# Editing a minibinder against bifunctional adenosylcobalamin biosynthesis protein

The target was the bifunctional adenosylcobalamin biosynthesis protein from Gammaproteobacteria.

Target sequence: MIRLILGGARSGKSRYAEQIASASQKPVCYVATAKAQDTEMQARIEHHRQSRPPKWQTREVPIHLGEVLSDNNLLTYCILVDCLTLWVTNLLCEGENIAESRSDLLATLQRLQAQPDTEIILVSNETGLGVVPMGELTRRYVDEAGWLHQSLAEIADEVILMVAGIPVPIKPRVNNL

Starting binder: SFALYIIYLFLIRDSNEDEEYADEFEEYIYSRLLEEIKKEGMTIDEAIEFAKSIIEYAEKNGEDKDYEEFVKSLLRRLQ

Folding the sequences together gives this model.
């Protein structure tokens, strides 16, 4: 089961993804794509806000998503990846081959999609209309994020657009109950 | 590049959906900007001029109010 959750700034996309992961009744692996320092600060703020937040396994994975998602120890997990637009910025900053990284991620996700007990939640920012590119790298960011979202939406079982904290299914799950 | 890092900071700021701690997180984002300015070997004045150029480019080529306002907020803190 693969869900793609899209939303703009302050849309509630991360909160909604966390609610789905909590309700899965599976062990949760939170895959953070922000740099470690930023991930740790976000976790500190969340912990400060909540007296006893759920303790999820957290993996800091700014670059090699395909490798982490290939870990067979996660096959019974709910895997929450937050977020793919940060991943694209990291790939561009480090000079990674984006097309190869995208192809590797898609192949890994399709393999996991065949697994009956694995649940995957992908969070991404809907920034293609909102970020004005300045220079080649920022133009590439806009293009690569858009192409990644199109590719993910094609393979995902469900795509949800967050609008003002309201989840809007834009690709409903096939054979929904 | 510094322009791509500003987009990174915008996306990090976007990840914070808690209004109660928004000021603390904005302070953190600013501290990360200062670290990157130093890493790039830039002066504060050079970073100010770079932020102004981003805003001017956005105004000429189209704009996202959220991103443009974010860059303006960084500029206000740098000045």
């Amino acid at each position: 089961m693969i869900r793609l959750i899209l939303g703009g700034a302050r849309s509630g996309k991360s909160r909604y993804a966390e609610q789905i992961a909590s309700a899965s009744q599976k062990p949760v692996c939170y895959v953070a794509t922000a740099k470690a320092q930023d991930t740790e600060m976000q976790a500190r703020i969340e912990h400060h806000r909540q007296s006893r937040p759920p303790k999820w396994q957290t993996r800091e994975v700014p670059i090699h998503l395909g490798e982490v998602l290939s870990d067979n120890n996660l096959l019974t997990y709910c895997i929450l990846v937050d977020c793919l637009t940060l991943w694209v910025t990291n790939l561009l900053c480090e000079g990674e081959n984006i097309a190869e990284s995208r192809s590797d991620l898609l192949a890994t996700l399709q393999r996991l999609q065949a697994q009956p007990d694995t649940e995957i939640i992908l969070v991404s920012n809907e920034t293609g209309l909102g970020v004005v590119p300045m220079g080649e790298l920022t133009r590439r960011y806009v293009d690569e994020a858009g192409w990644l979202h199109q590719s993910l939406a094609e393979i995902a079982d469900e795509v949800i657009l967050m609008v003002a904290g309201i989840p809007v299914p834009i690709k409903p799950r096939v054979n929904n109950l | 590049s510094f322009a791509l890092y500003i987009i990174y900071l915008f996306l990090i700021r976007d990840s914070n959906e808690d209004e109660e701690y928004a000021d603390e997180f904005e302070e953190y984002i600013y501290s990360r900007l200062l670290e990157e300015i130093k890493k790039e070997g830039m002066t504060i004045d050079e970073a100010i001029e770079f932020a102004k150029s981003i805003i001017e480019y956005a105004e000429k080529n189209g704009e996202d109010k959220d991103y443009e306002e974010f860059v303006k907020s960084l500029l206000r803190r740098l000045q």

All structures and effects on binding were computed predictions, not measurements.

## Y8H/S15T

In the binder's first helix, Y8 lay against target K35, D38 and L86 and hydrogen-bonded to D38 and the K35 backbone, while S15 bonded to target Q42. Y8H/S15T was predicted to come out level with the starting design, which was retained. H8 still touched target L86 and bonded to T89, and T15 kept the Q42 bond. The new bond may have offset those lost with tyrosine.

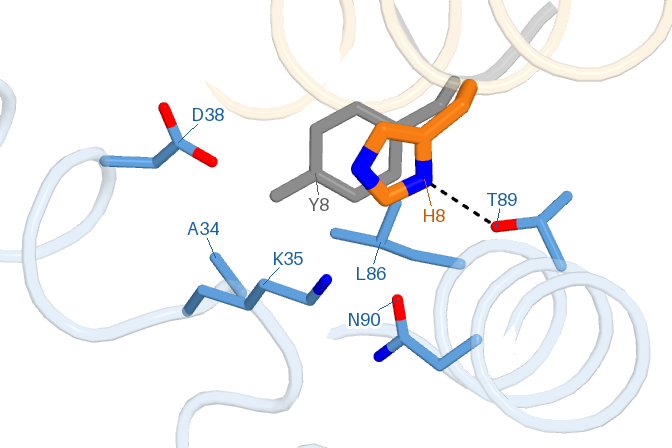
Y8H near target K35, D38, L86 and T89, with the old side chain gray, the new one orange and target residues blue. Each close-up shows one of several predicted models, with close polar atoms joined by dashes; a bond that most other predictions lack is treated as absent in the text.

## S15M/D18E/F25I

Binder S15 bonded to target Q42, loop residue D18 formed a salt bridge with target R49, and F25 in helix 2 covered target M41, Q42 and I45. This variant showed enhanced predicted binding and became the best design so far. M15 reached target D82 and L86, E18 bridged target R15 as well as R49, and I25 kept only I45. Longer reach at positions 15 and 18 probably helped, although no edit was isolated.

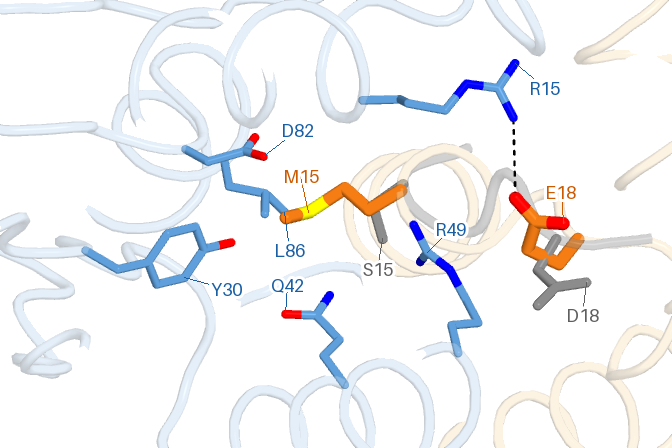
S15M/D18E with target R15, Q42, R49, D82 and L86.

## Y8S/Y28F/I54W

Binder Y8 and Y28, in helices 1 and 2, both hydrogen-bonded to target D38 and nearby backbone, while I54 in helix 3 touched target M134. Modelled binding moved downward, and the edits were dropped. S8 scarcely reached the target, F28 kept only target M41, and W54 stayed on M134. Losing both tyrosines' bonds was a plausible cause.

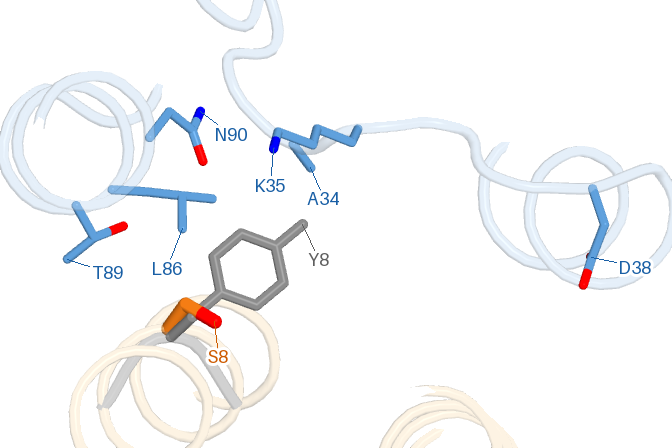
Y8S with target K35, D38, L86 and T89.

## D14E

D14, in binder helix 1, touched target A9, formed a salt bridge with K13 and hydrogen-bonded to N125 and the R10 backbone. Upon D14E, the complex was expected to form less readily, so aspartate stayed. E14 kept the A9 and R10 contacts but lost K13 and N125. The extra methylene apparently carried the same charge out of position.

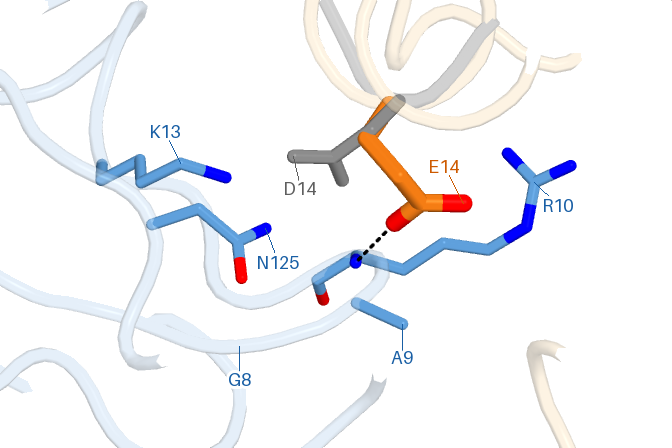
D14E with target A9, R10, K13 and N125.

## S1E/I25V/R32I

The binder's terminal S1 grazed target L137. In helix 2, I25 touched target I45, and R32 lay against target Q37 and paired with D38. The model indicated that the edits weakened the interface, and they were discarded. E1 settled against L137, but V25 and I32 made only marginal contact, and binder Y8 lost its bond to target K35. Removing the salt bridge may have loosened this region.

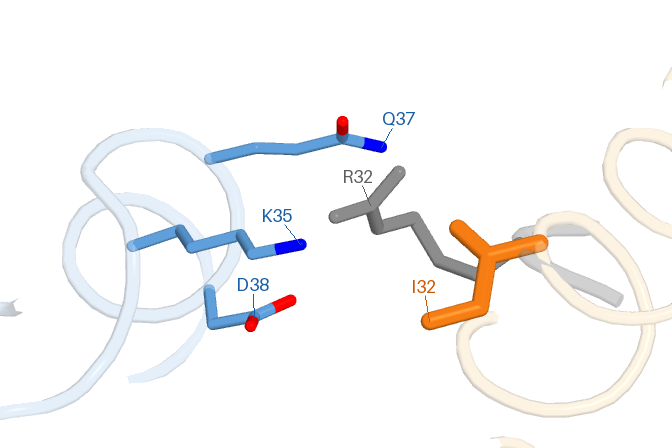
R32I with target K35, Q37 and D38.

## D14E/M15N

In helix 1, binder D14 engaged target A9, R10, K13 and N125, while M15 rested on target D82 and L86. This variant was predicted to fall behind the best design so far and was set aside. N15 bonded to N125, but E14 contacted only A9. As with D14E alone, the K13 salt bridge disappeared, and a neutral amide next door seemed unable to compensate.

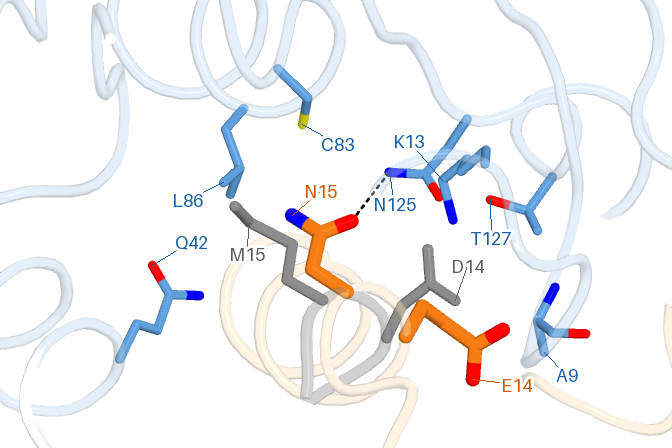
D14E/M15N with target A9, K13, L86 and N125.

## I7M

Binder I7, in helix 1, sat against target T138 and Y141. The I7M variant had diminished computed binding and was not kept. M7 retained Y141 but lost T138, and binder L4 also lost contact with Y141. Branched isoleucine probably fitted this surface better than flexible methionine.

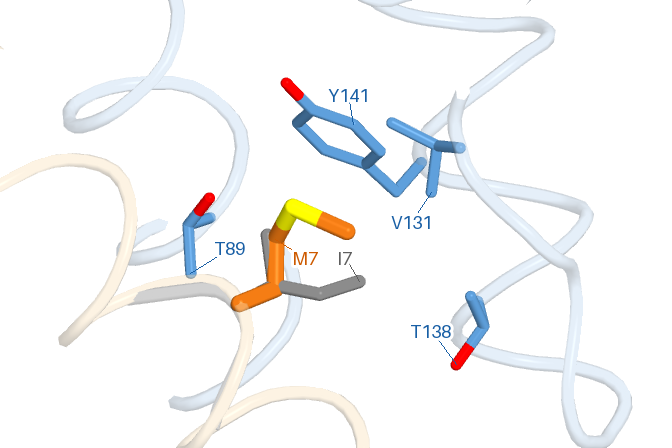
I7M with target T89, V131, T138 and Y141.

## R13K/Y21E/D66T

Binder R13 in helix 1 stood near the like charge of target R10, and loop residue Y21 lay on target I45, H48 and R49. D66 in helix 4 touched target A9 and paired with R10. Per the model, binding moved neither up nor down, and the edits were not adopted. K13 had no lasting contact, E21 kept I45 and R49, and T66 kept only A9. Reduced repulsion may have balanced the lost contacts.

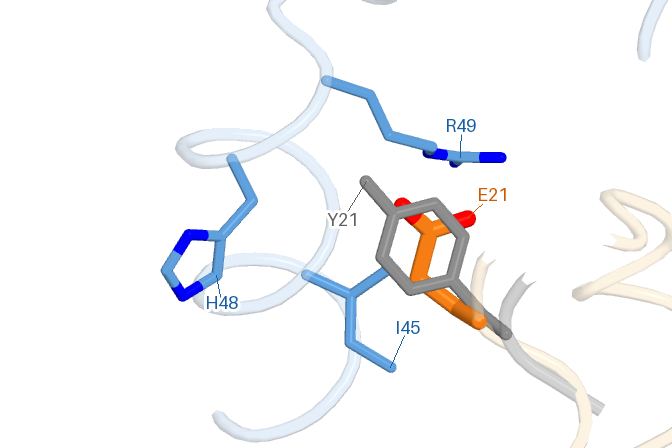
Y21E with target I45, H48 and R49.

## Y8K/Y28K

Binder Y8 and Y28 converged on target D38 from helices 1 and 2, also touching target L86 and M41, respectively. With both changed to lysine, the complex was predicted to form far less readily, and the tyrosines stayed. The binder could not be placed reliably, so its new contacts were unknown. Positive charge near D38 was apparently no substitute for the rings and their hydroxyls.

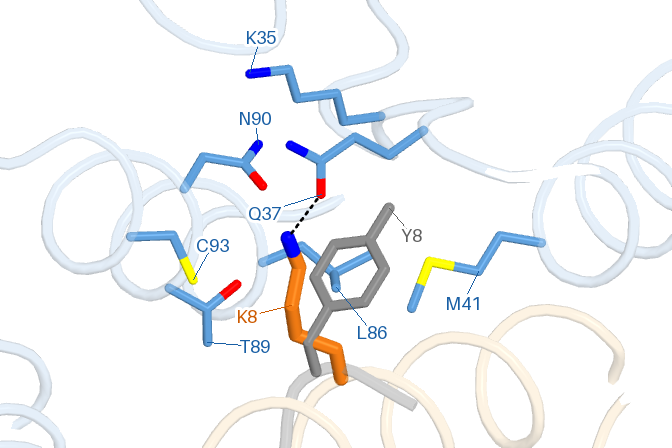
Y8K with target K35, Q37, M41 and L86.

## E63L/D64Y

In the loop before binder helix 4, E63 skimmed target L129, G130 and V132, and D64 touched G130. According to the model, these edits greatly weakened the interface, and they were rejected. No dependable arrangement of the complex emerged, and the sparse original contacts did not explain so large a loss.

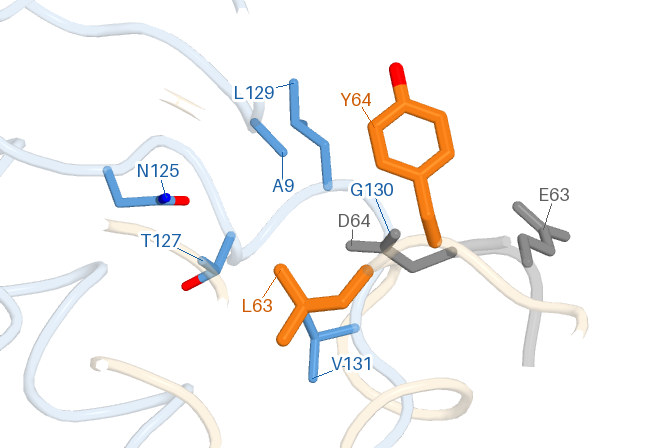
E63L/D64Y, laid onto the earlier design's pose, with target T127, L129, G130 and V131.

## D14Y/R32N/F50Y

Binder D14 and R32 formed salt bridges with target K13 and D38, respectively, and F50 in helix 3 touched target M134. The variant was expected to come out far behind the best design so far and was dropped. Its position on the target was uncertain. Removing both bridges and putting a large ring in a polar site could each have contributed.

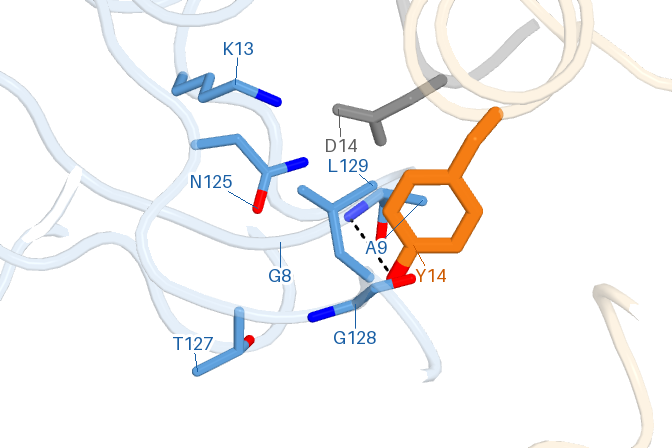
D14Y with target A9, K13, N125 and T127.

## D14S/E18D/S53A

Binder D14 paired with target K13, binder E18 bridged target R15 and R49, and S53 in helix 3 brushed target M134. Predicted binding was diminished in this variant, and it was not carried forward. S14 kept target A9 and N125 but lost K13 and R10, D18 lost R15, and A53 remained peripheral. The missing salt bridges were the likeliest cost.

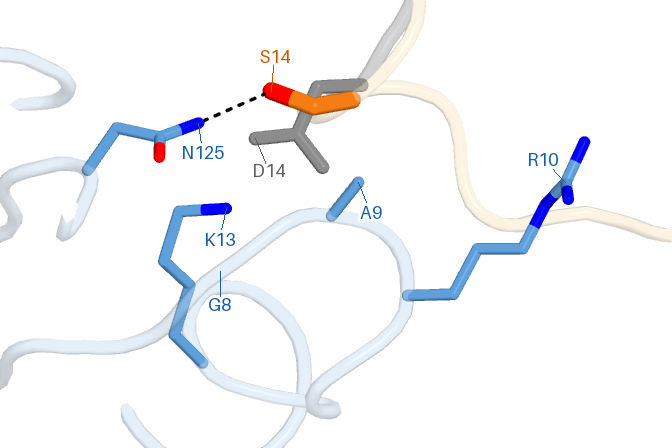
D14S with target A9, R10, K13 and N125.

## I12L

Binder I12, in helix 1, contacted target D38 and L86. Modelled binding moved upward after I12L, making this the best design so far. L12 touched target D38 and Q42, and its backbone bonded to Q42. Nearby, binder F10 gained target A9 and binder L11 gained target Y141. Moving the side chain's branch outward may have let the helix seat more closely.

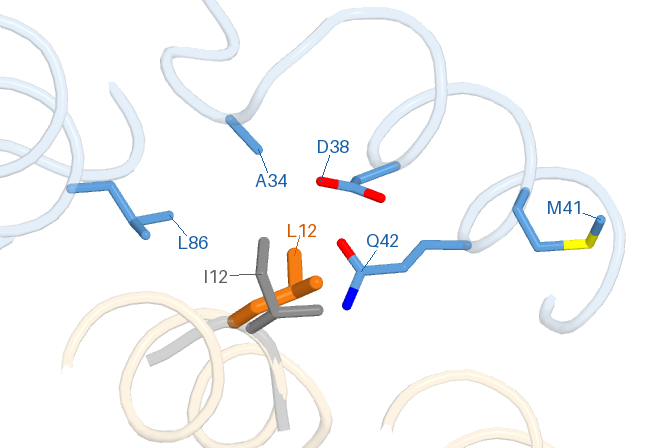
I12L with target D38, Q42 and L86.

## L11N

Binder L11, in helix 1, nestled among target T85, L86, N125 and Y141. Upon L11N, the complex was predicted to form less readily, and leucine was retained. N11 touched L86 and hydrogen-bonded to T85, N125 and Y141. These bonds probably failed to repay the loss of hydrophobic packing and the cost of stripping water from an amide.

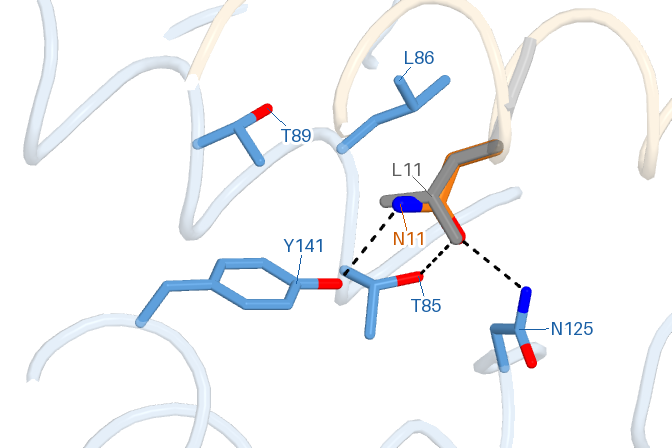
L11N with target T85, L86, N125 and Y141.

## Y28A

From binder helix 2, Y28 lay across target D38 and M41 and hydrogen-bonded to D38. The model indicated that Y28A weakened the interface, so it was discarded. A28 kept only M41, and binder Y8 lost its packing against D38. The tyrosine at 28 thus appeared both to hold the target and to support a neighboring contact.

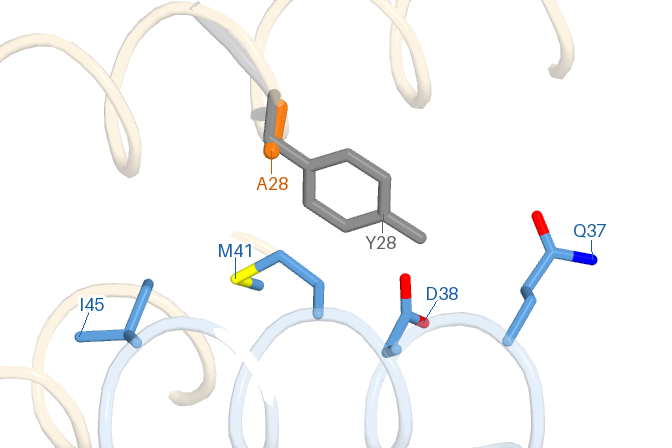
Y28A with target Q37, D38 and M41.

## L11N/E63V

Binder L11 occupied the site lined by target T85, L86, N125 and Y141, while loop residue E63 now touched target V132. This pair was predicted to trail the best design so far and was not kept. N11 bonded to T85 and Y141, V63 only grazed target G130, and binder L4 lost target T89 and Y141. Since L11N had been unfavorable alone, the effect of E63V remained unclear.

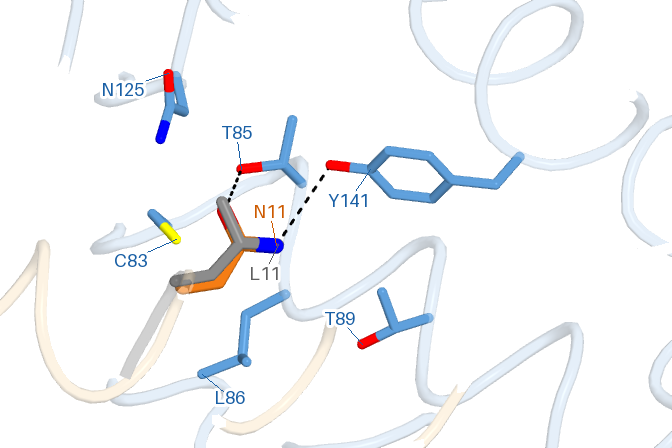
L11N with target T85, L86, T89 and Y141.

## M15Q/E18R

Binder M15 rested on target D82 and L86, and binder E18, in the following loop, paired with target R15. This variant showed enhanced computed binding and became the best design so far. Q15 hydrogen-bonded to both the side chain and backbone of D82, while binder R18 formed a salt bridge with target E18. Glutamine plausibly suited the acidic D82, and the reversed charge found a new partner, but the contributions were not separated.

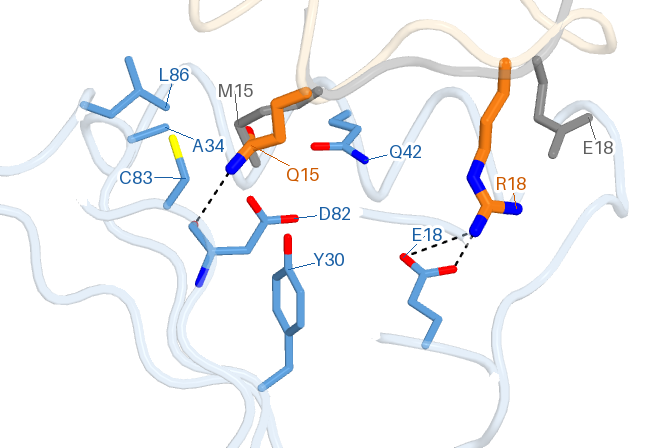
M15Q/E18R with target E18, D82, C83 and L86.

## N16F/E63Y/D66F

Binder N16, ending helix 1, bonded to target Q42, loop residue E63 touched target V131, and D66 in helix 4 touched target A9 and paired with R10. Per the model, binding moved downward, and the edits were dropped. F16 lay on target Q42 and I45, Y63 spread over target L129 and V131 to P133, and F66 touched A9 and R10. The broader packing apparently did not make up for the lost hydrogen bond and salt bridge.

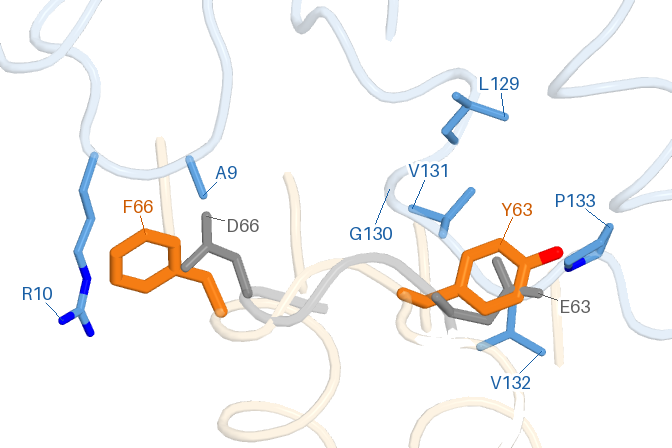
E63Y/D66F with target A9, R10, L129, V131, V132 and P133.

## I12L/S15Q/D18R/F25I

The best design overall carried these edits relative to the start. It was predicted to bind far better than the starting binder, with a confidently modelled interface.

Final binder: SFALYIIYLFLLRDQNEREEYADEIEEYIYSRLLEEIKKEGMTIDEAIEFAKSIIEYAEKNGEDKDYEEFVKSLLRRLQ

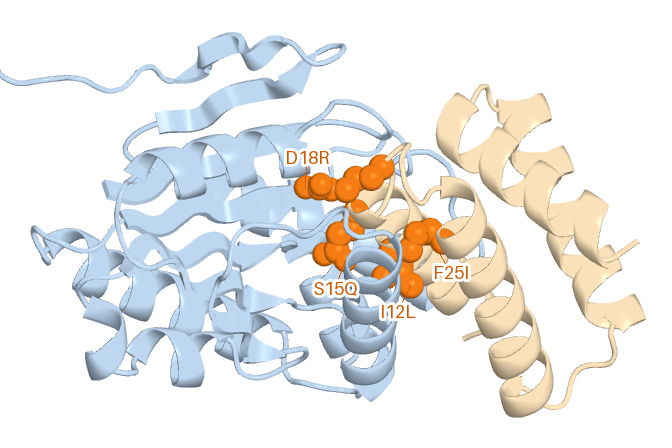
The whole final complex, with the target pale blue, the binder pale orange and side chains that differ from the start as orange spheres.

## What the predictions favored

Binder helix 1 carried much of the interface. Hydrophobic L4, I7 and L11 met the target surface around L86, T89, L137 and Y141, and the predictions preferred isoleucine to methionine at 7 and leucine to asparagine at 11. Leucine also surpassed isoleucine at 12. Position 14 favored aspartate, whose short acidic side chain engaged target K13 and N125; even glutamate fell short.

Around target D38, the favored designs kept binder Y8, Y28 and R32. Only Y28 was tested alone, and histidine at 8 was tolerated alongside S15T. Longer side chains did well at binder positions 15 and 18, with the best pair being glutamine facing target D82 and arginine facing target E18.

The predictions argued against replacing binder D14, shrinking Y28 or making L11 polar, even for extra hydrogen bonds. They also disfavored paired lysines at 8 and 28, and the combined edits that traded acidic residues at 63, 64 or 66 for bulky hydrophobic or aromatic ones.